Scientist: Which surface of the target, an OB domain-containing protein from unclassified Acidobacteriota, does this nanobody cover?

Target: MELLETKQSATQTTIDIVGQVKNISTREVSGVTVYCDFQDAAGKSVRVVEGQLDTDPLAPNKISTFKISTRSSPEVKRFNVTFAQIFGGRLVTKDSRKP

Starting nanobody: EVQLVESGGGLVQPGGSLRLSCAASGRTFSINAMAWFRQAPGQEREFVAGIDLRFGRFLYADSVRGRFTNSRDNSKNTLYLQMNSLRAEDTAVYYCAAEVLFYYYATGYYEYANYWGQGTLVTVSS

The predicted pose of the binder on its target:
Amino acid sequence: MELLETKQSATQTTIDIVGQVKNISTREVSGVTVYCDFQDAAGKSVRVVEGQLDTDPLAPNKISTFKISTRSSPEVKRFNVTFAQIFGGRLVTKDSRKP
Amino acid sequence: EVQLVESGGGLVQPGGSLRLSCAASGRTFSINAMAWFRQAPGQEREFVAGIDLRFGRFLYADSVRGRFTNSRDNSKNTLYLQMNSLRAEDTAVYYCAAEVLFYYYATGYYEYANYWGQGTLVTVSS
């Protein structure tokens, strides 16, 4: 999986992460779970939130969007996104997001 | 600690139908997903259809979409696969699988374990 872009937005009550991921493998992937690990300034996990791809199954070289939402928390300073496939465990993720 | 028993395989003519059943027993409350895989001689085991129980979504390989339908009986922990419009290329041993997820809150660590049935043979031939 290649993580292409994430955008964070926040309200007084909600943090949203919207992102794009590409299937860079040669095989279709099905049953993908998105894990967003929301972390404090030291990188310690505050909360892990799970979601789905908007396109599932995802064909080779195709892109899917995803959205993760959680309640706002003042300790949350960072996030990390990973992917797992049903019966396949965690997927190797190439992070191609621009700084 | 999860046991899976498949049934419903057999010989059927092209264009015919079969219904496979997979009964789960044991520690079924920790099952994260259930699915059907198949393996033809000389081929790798491939995903056919499944259900992600966390999100309540049904998943299908493109090769079977529109022909095969998953369903489940929540009260009996049974996954069904209705196979219609069968073709010779559908000939394979069909395996039921269950994925169990363990989450360790102290560390934030996830662990997955997969359980497999013994398989049921489906033969599509004239």

Colleague: Mostly strands, plus loops that include the target's hydrophobic I86 and F87. Numbering is sequential along each chain, not an antibody scheme. All structures and binding changes here are computed, not measured.

Scientist: Mutations are always in the binder, then. What about Y110→L in CDR3, where tyrosine packs against target Y35 and R90?

Colleague: It ranks higher and becomes the template, the design later steps build on and are compared with. Leucine keeps only Y35, and binder N114 loses its packing on target F87. A smaller nonpolar group may fit better, though the contacts don't show why.

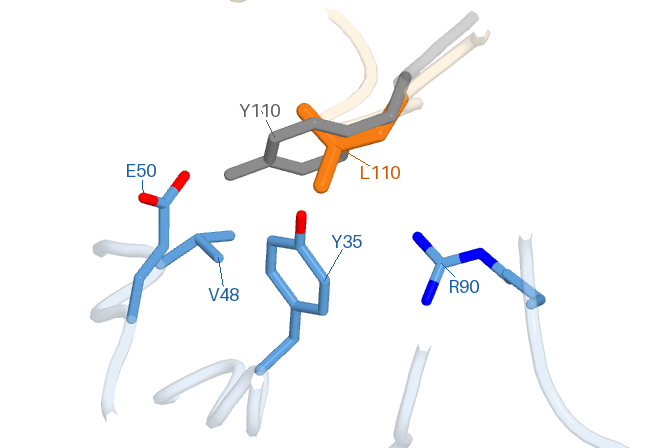
Y110→L near target Y35 and R90, with the old side chain gray, the new orange and target residues blue. In every panel, a dashed line is a polar contact in that particular model; the text counts only contacts that most of the models share.

Scientist: And F58→Y + Y109→W + Y112→F? Only Y112 has steady contacts, hydrogen-bonding to target Y35 and resting against G89.

Colleague: The set is predicted to be helpful and is kept. F112 packs against target Y35, A84 and G89, W109 reaches R90, and Y58 touches nothing steadily. Added packing plausibly outweighs the lost hydrogen bond.

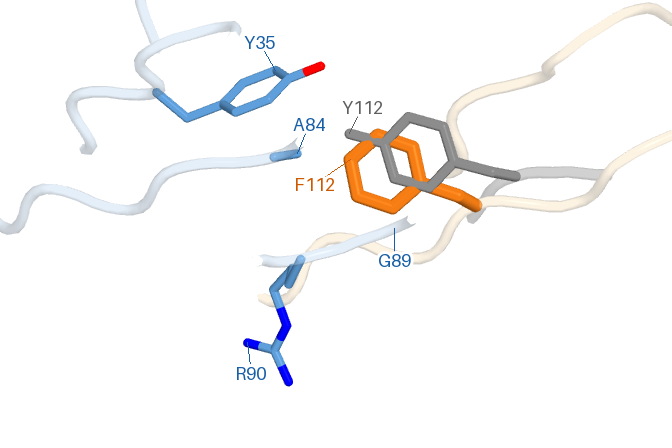
Y112→F beside target Y35, A84 and G89.

Scientist: E99→W + W109→E + N114→V? E99 packs against target F87 and hydrogen-bonds to its backbone, W109 meets R90, and N114 grazes F87.

Colleague: This ranks far lower, with no reliable pose. Losing glutamate's backbone bond may contribute.

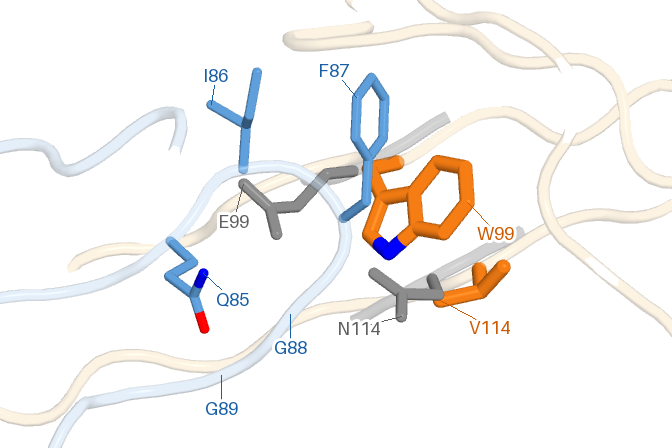
E99→W + N114→V around target F87.

Scientist: R54→E + R57→Y + Y103→F + G108→L? R54 hydrogen-bonds to target T33 and Y35 and forms a salt bridge with E50. R57 pairs with D56, Y103 contacts V48, and G108 skims D37 and S45.

Colleague: They're predicted to be very harmful, leaving the placement uncertain. Both salt bridges become impossible, and E54 might repel target E50.

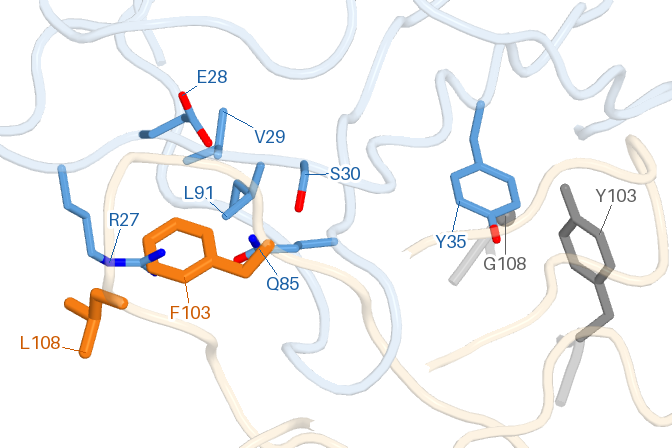
Y103→F + G108→L overlaid on the template's pose, with target S30, Y35 and Q85.

Scientist: D52→L alone, in CDR2? The aspartate only brushes target T33 and I86.

Colleague: It ranks far lower, without a trustworthy pose. Such faint contacts don't explain it; perhaps aspartate helps position neighboring R54.

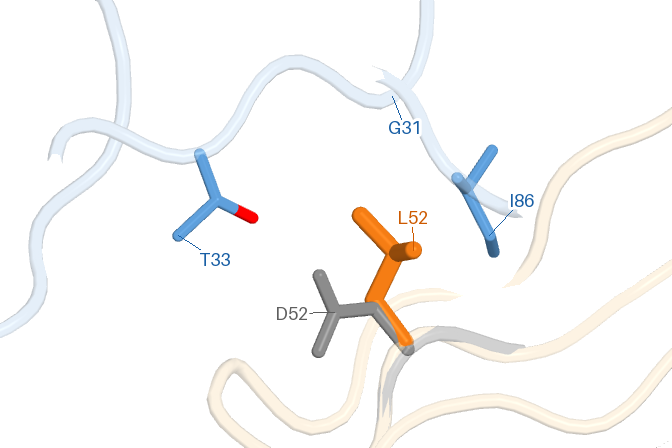
D52→L overlaid on the template's pose, near target G31, T33 and I86.

Scientist: A35→W + R54→H + R57→H? A35 lies against target F87, and the arginines pair with E50 and D56.

Colleague: The prediction is strongly harmful, with no dependable complex. Tryptophan may crowd F87, and mostly neutral histidines would pair poorly with acids.

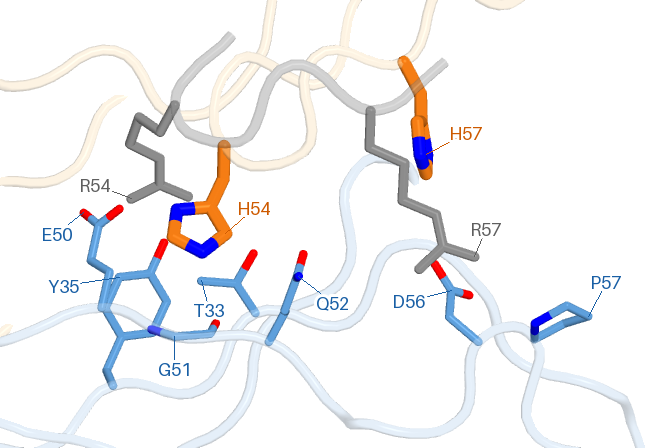
R54→H + R57→H near target E50 and D56.

Scientist: D52→A + F55→M + R57→F + G108→K? D52 and G108 hardly touch, F55 covers target T33 and E50 through Q52, and R57 pairs with D56.

Colleague: It ranks much lower, and its position is unresolved. Losing F55's flat ring is one possible cause.

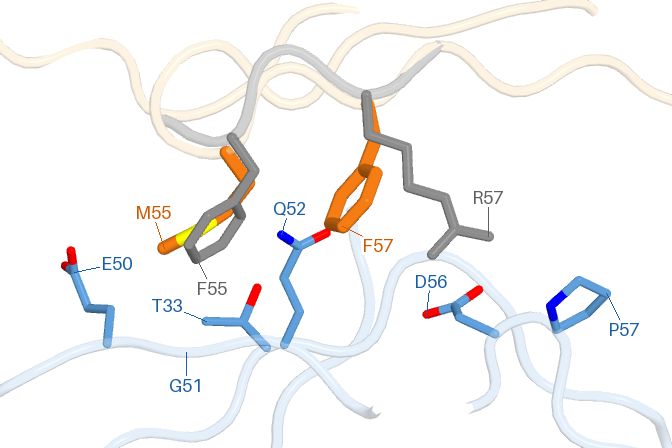
F55→M + R57→F overlaid on the template's pose, near target T33, Q52 and D56.

Scientist: R57→S + Y103→F + F112→Y? These currently contact target D56, V48, and the Y35, A84 and G89 patch, respectively.

Colleague: The trio is predicted to be very harmful, and no pose is credible. It removes a salt bridge and restores the hydroxyl at 112, but blame can't be apportioned.

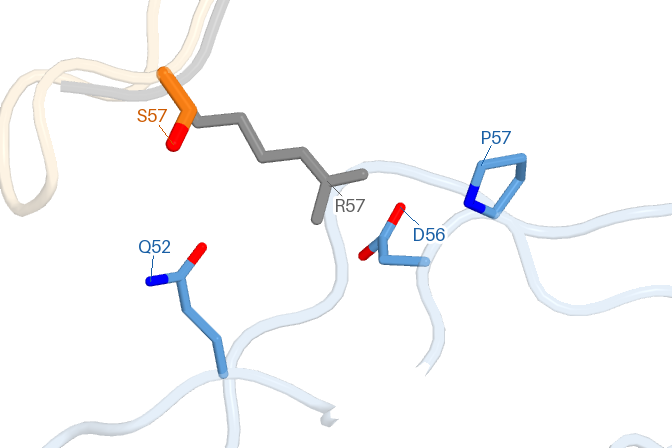
R57→S overlaid on the template's pose, near target Q52 and D56.

Scientist: R54→P + F55→V + A98→L + Y105→I? The first two surround target E50, while A98 grazes F87 and Y105 grazes S45.

Colleague: That ranks far below the template, with no settled pose. Proline may distort CDR2, and valine offers less surface.

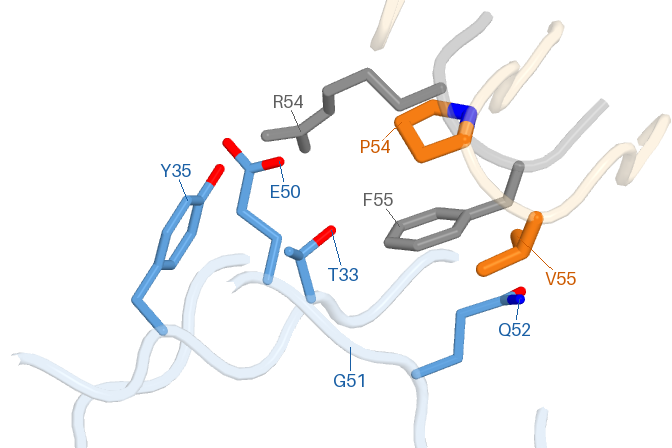
R54→P + F55→V overlaid on the template's pose, near target T33 and E50.

Scientist: D52→L + R54→K + A113→T? D52 brushes target T33 and I86, R54 engages T33, Y35 and E50, and A113 has no steady partner.

Colleague: This ranks higher and becomes the template. L52 packs against target G31 and I86, K54 only packs against E50, and T113 stays unengaged. Since D52→L alone is predicted to be very harmful, context matters: leucine may suit this nonpolar spot once the neighboring arginine is replaced.

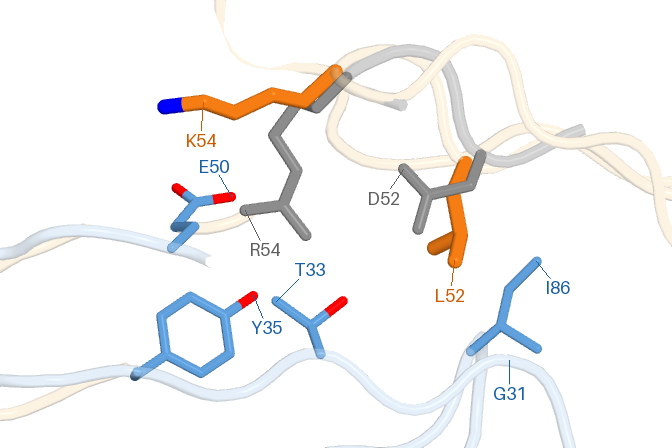
D52→L + R54→K near target G31, E50 and I86.

Scientist: L52→N + K54→F + Y105→I + W109→Y? L52 meets target G31 and I86, K54 meets E50, Y105 skims S45 and V48, and W109 meets R90.

Colleague: They rank much lower. N52 retains target I86 and hydrogen-bonds to T33, I105's backbone bonds to S45, and F54 lies against E50. But Y109 scarcely reaches R90, F55 loses T33, and R57 loses its bond to D56's backbone. Reduced packing and the missing positive charge may outweigh the new bonds.

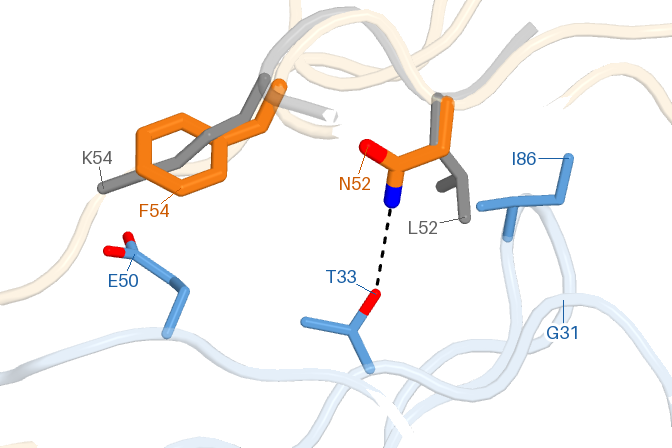
L52→N + K54→F near target T33, E50 and I86.

Scientist: R57→P + E99→F + Y103→S + L110→I? Their target partners are D56, F87, V48 and Y35, respectively.

Colleague: These are predicted to be severely harmful, with no reliable placement. Phenylalanine can't supply E99's hydrogen bond, though all four could contribute.

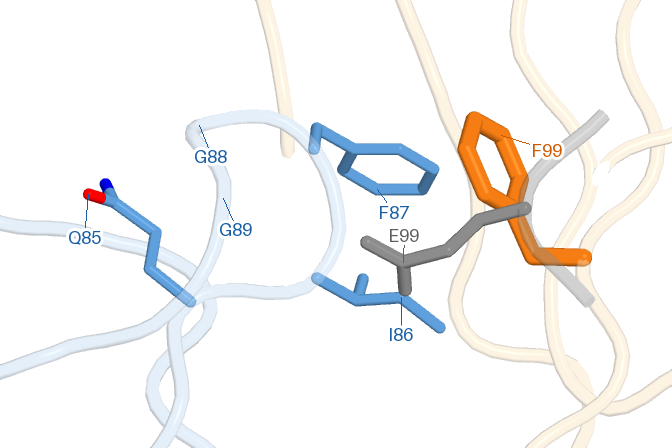
E99→F beside target I86 and F87.

Scientist: N32→S + L101→V + G108→H + N114→Y? N32 grazes target Y35 and E50, L101 packs against Y35, G108 skims D37, and N114 rests on F87.

Colleague: The combination ranks higher and carries forward. H108 hydrogen-bonds to target D37, S45 and G43's backbone, and packs against Q39. V101 and Y114 keep their partners, S32 has none, and K54 gains a salt bridge with E50. Histidine's polar network plausibly helps, though it isn't tested alone.

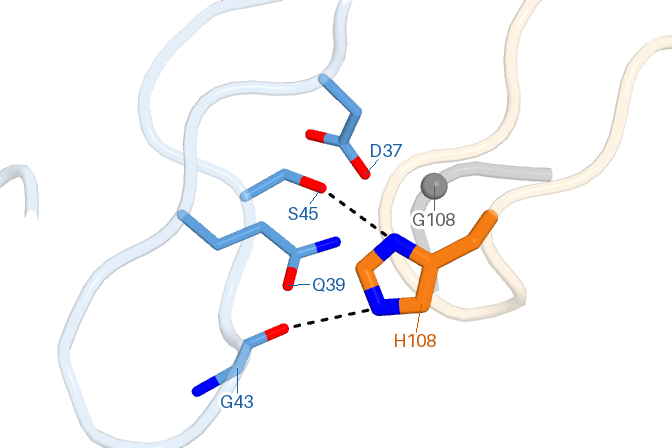
G108→H among target D37, Q39, G43 and S45.

Scientist: I31→L + R57→T + F102→I + W109→E? R57 has a salt bridge and hydrogen bond with target D56, W109 contacts R90, and the others touch nothing steadily.

Colleague: It's predicted to be helpful, giving a new template. T57 hydrogen-bonds to target Q52, while the other three lack steady contacts. Binder Y103 gains target Y35, and Y105 bonds to V48's backbone, so CDR3 may settle better. The D56 salt bridge appears dispensable here.

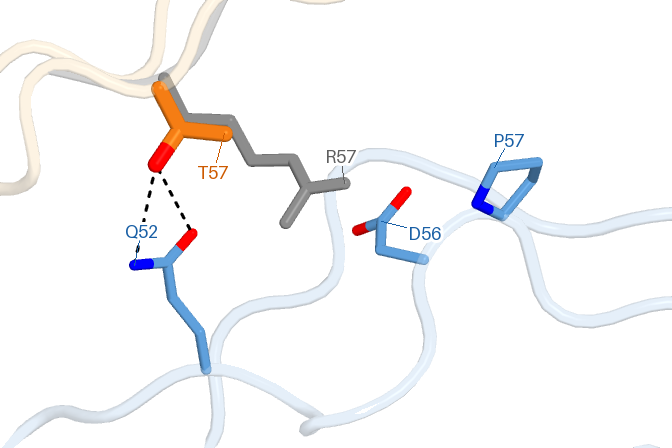
R57→T near target Q52 and D56.

Scientist: E99→W + F112→L + Y114→K? E99 bonds to target F87's backbone, Y114 packs against F87, and F112 covers A84, G89 and R90.

Colleague: It ranks far lower, and the pose shifts. W99 contacts target I86 and F87, bonding to I86's backbone instead. L112 meets G89 and L91, and K114 grazes G89. Binder L52 loses I86 and F55 loses T33, suggesting that tryptophan's bulk or the lost rings displace the nanobody.

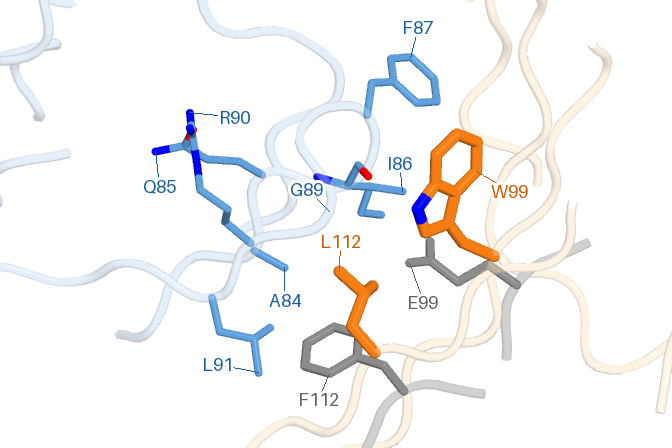
E99→W + F112→L near target I86, F87 and G89.

Scientist: L52→Y + E99→L + F112→D? L52 touches target G31 and I86, E99 holds F87, and F112 covers A84, G89 and R90.

Colleague: This is predicted to be very harmful, with no convincing pose. Tyrosine may be too large, leucine lacks the hydrogen bond, and aspartate replaces nonpolar packing with charge.

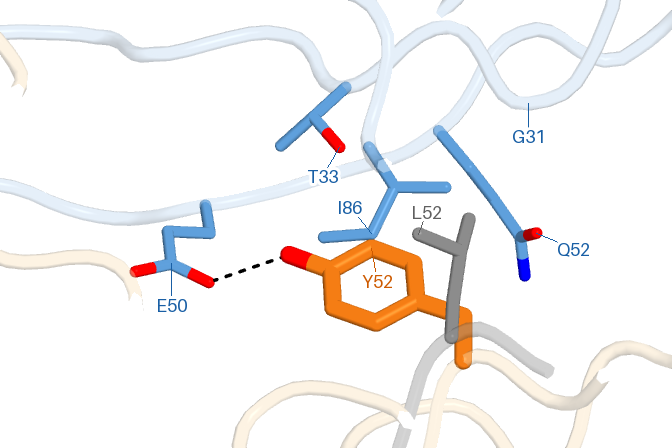
L52→Y near target G31 and I86.

Scientist: Which design comes out best?

Colleague: The template completed by I31→L + R57→T + F102→I + W109→E. It ranks far higher than the start, with a confidently predicted interface.

Final nanobody: EVQLVESGGGLVQPGGSLRLSCAASGRTFSLSAMAWFRQAPGQEREFVAGILLKFGTYLYADSVRGRFTNSRDNSKNTLYLQMNSLRAEDTAVYYCAAEVVIYYYATHELEFTYYWGQGTLVTVSS

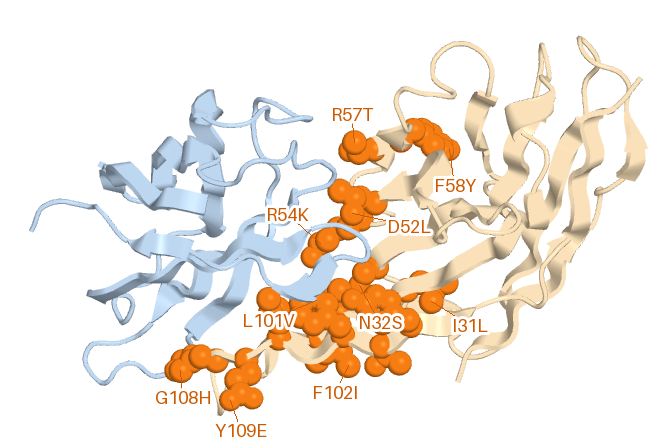
The final complex, with target pale blue, binder pale orange and side chains differing from the start as orange spheres.

Scientist: So what does this target want?

Colleague: The predictions favor nonpolar packing around target I86 and F87, from binder A33, A35, F37, L52, L59, A97 and Y114, with E99 bonding to F87's backbone. Target E50 suits a positive residue at 54 and F55's ring, while Q52 suits polar T57. Across CDR3, they favor aliphatic V101 and L110 on target Y35, F112 over A84 and G89, and Y103, Y105 and H108 hydrogen-bonding around D37, S45 and V48.

They disfavor replacing E99 or F55, removing the charge at 54, and making 112 polar, though that evidence comes from combined mutations. They also disfavor D52→L on its own; it ranks higher only alongside R54→K + A113→T.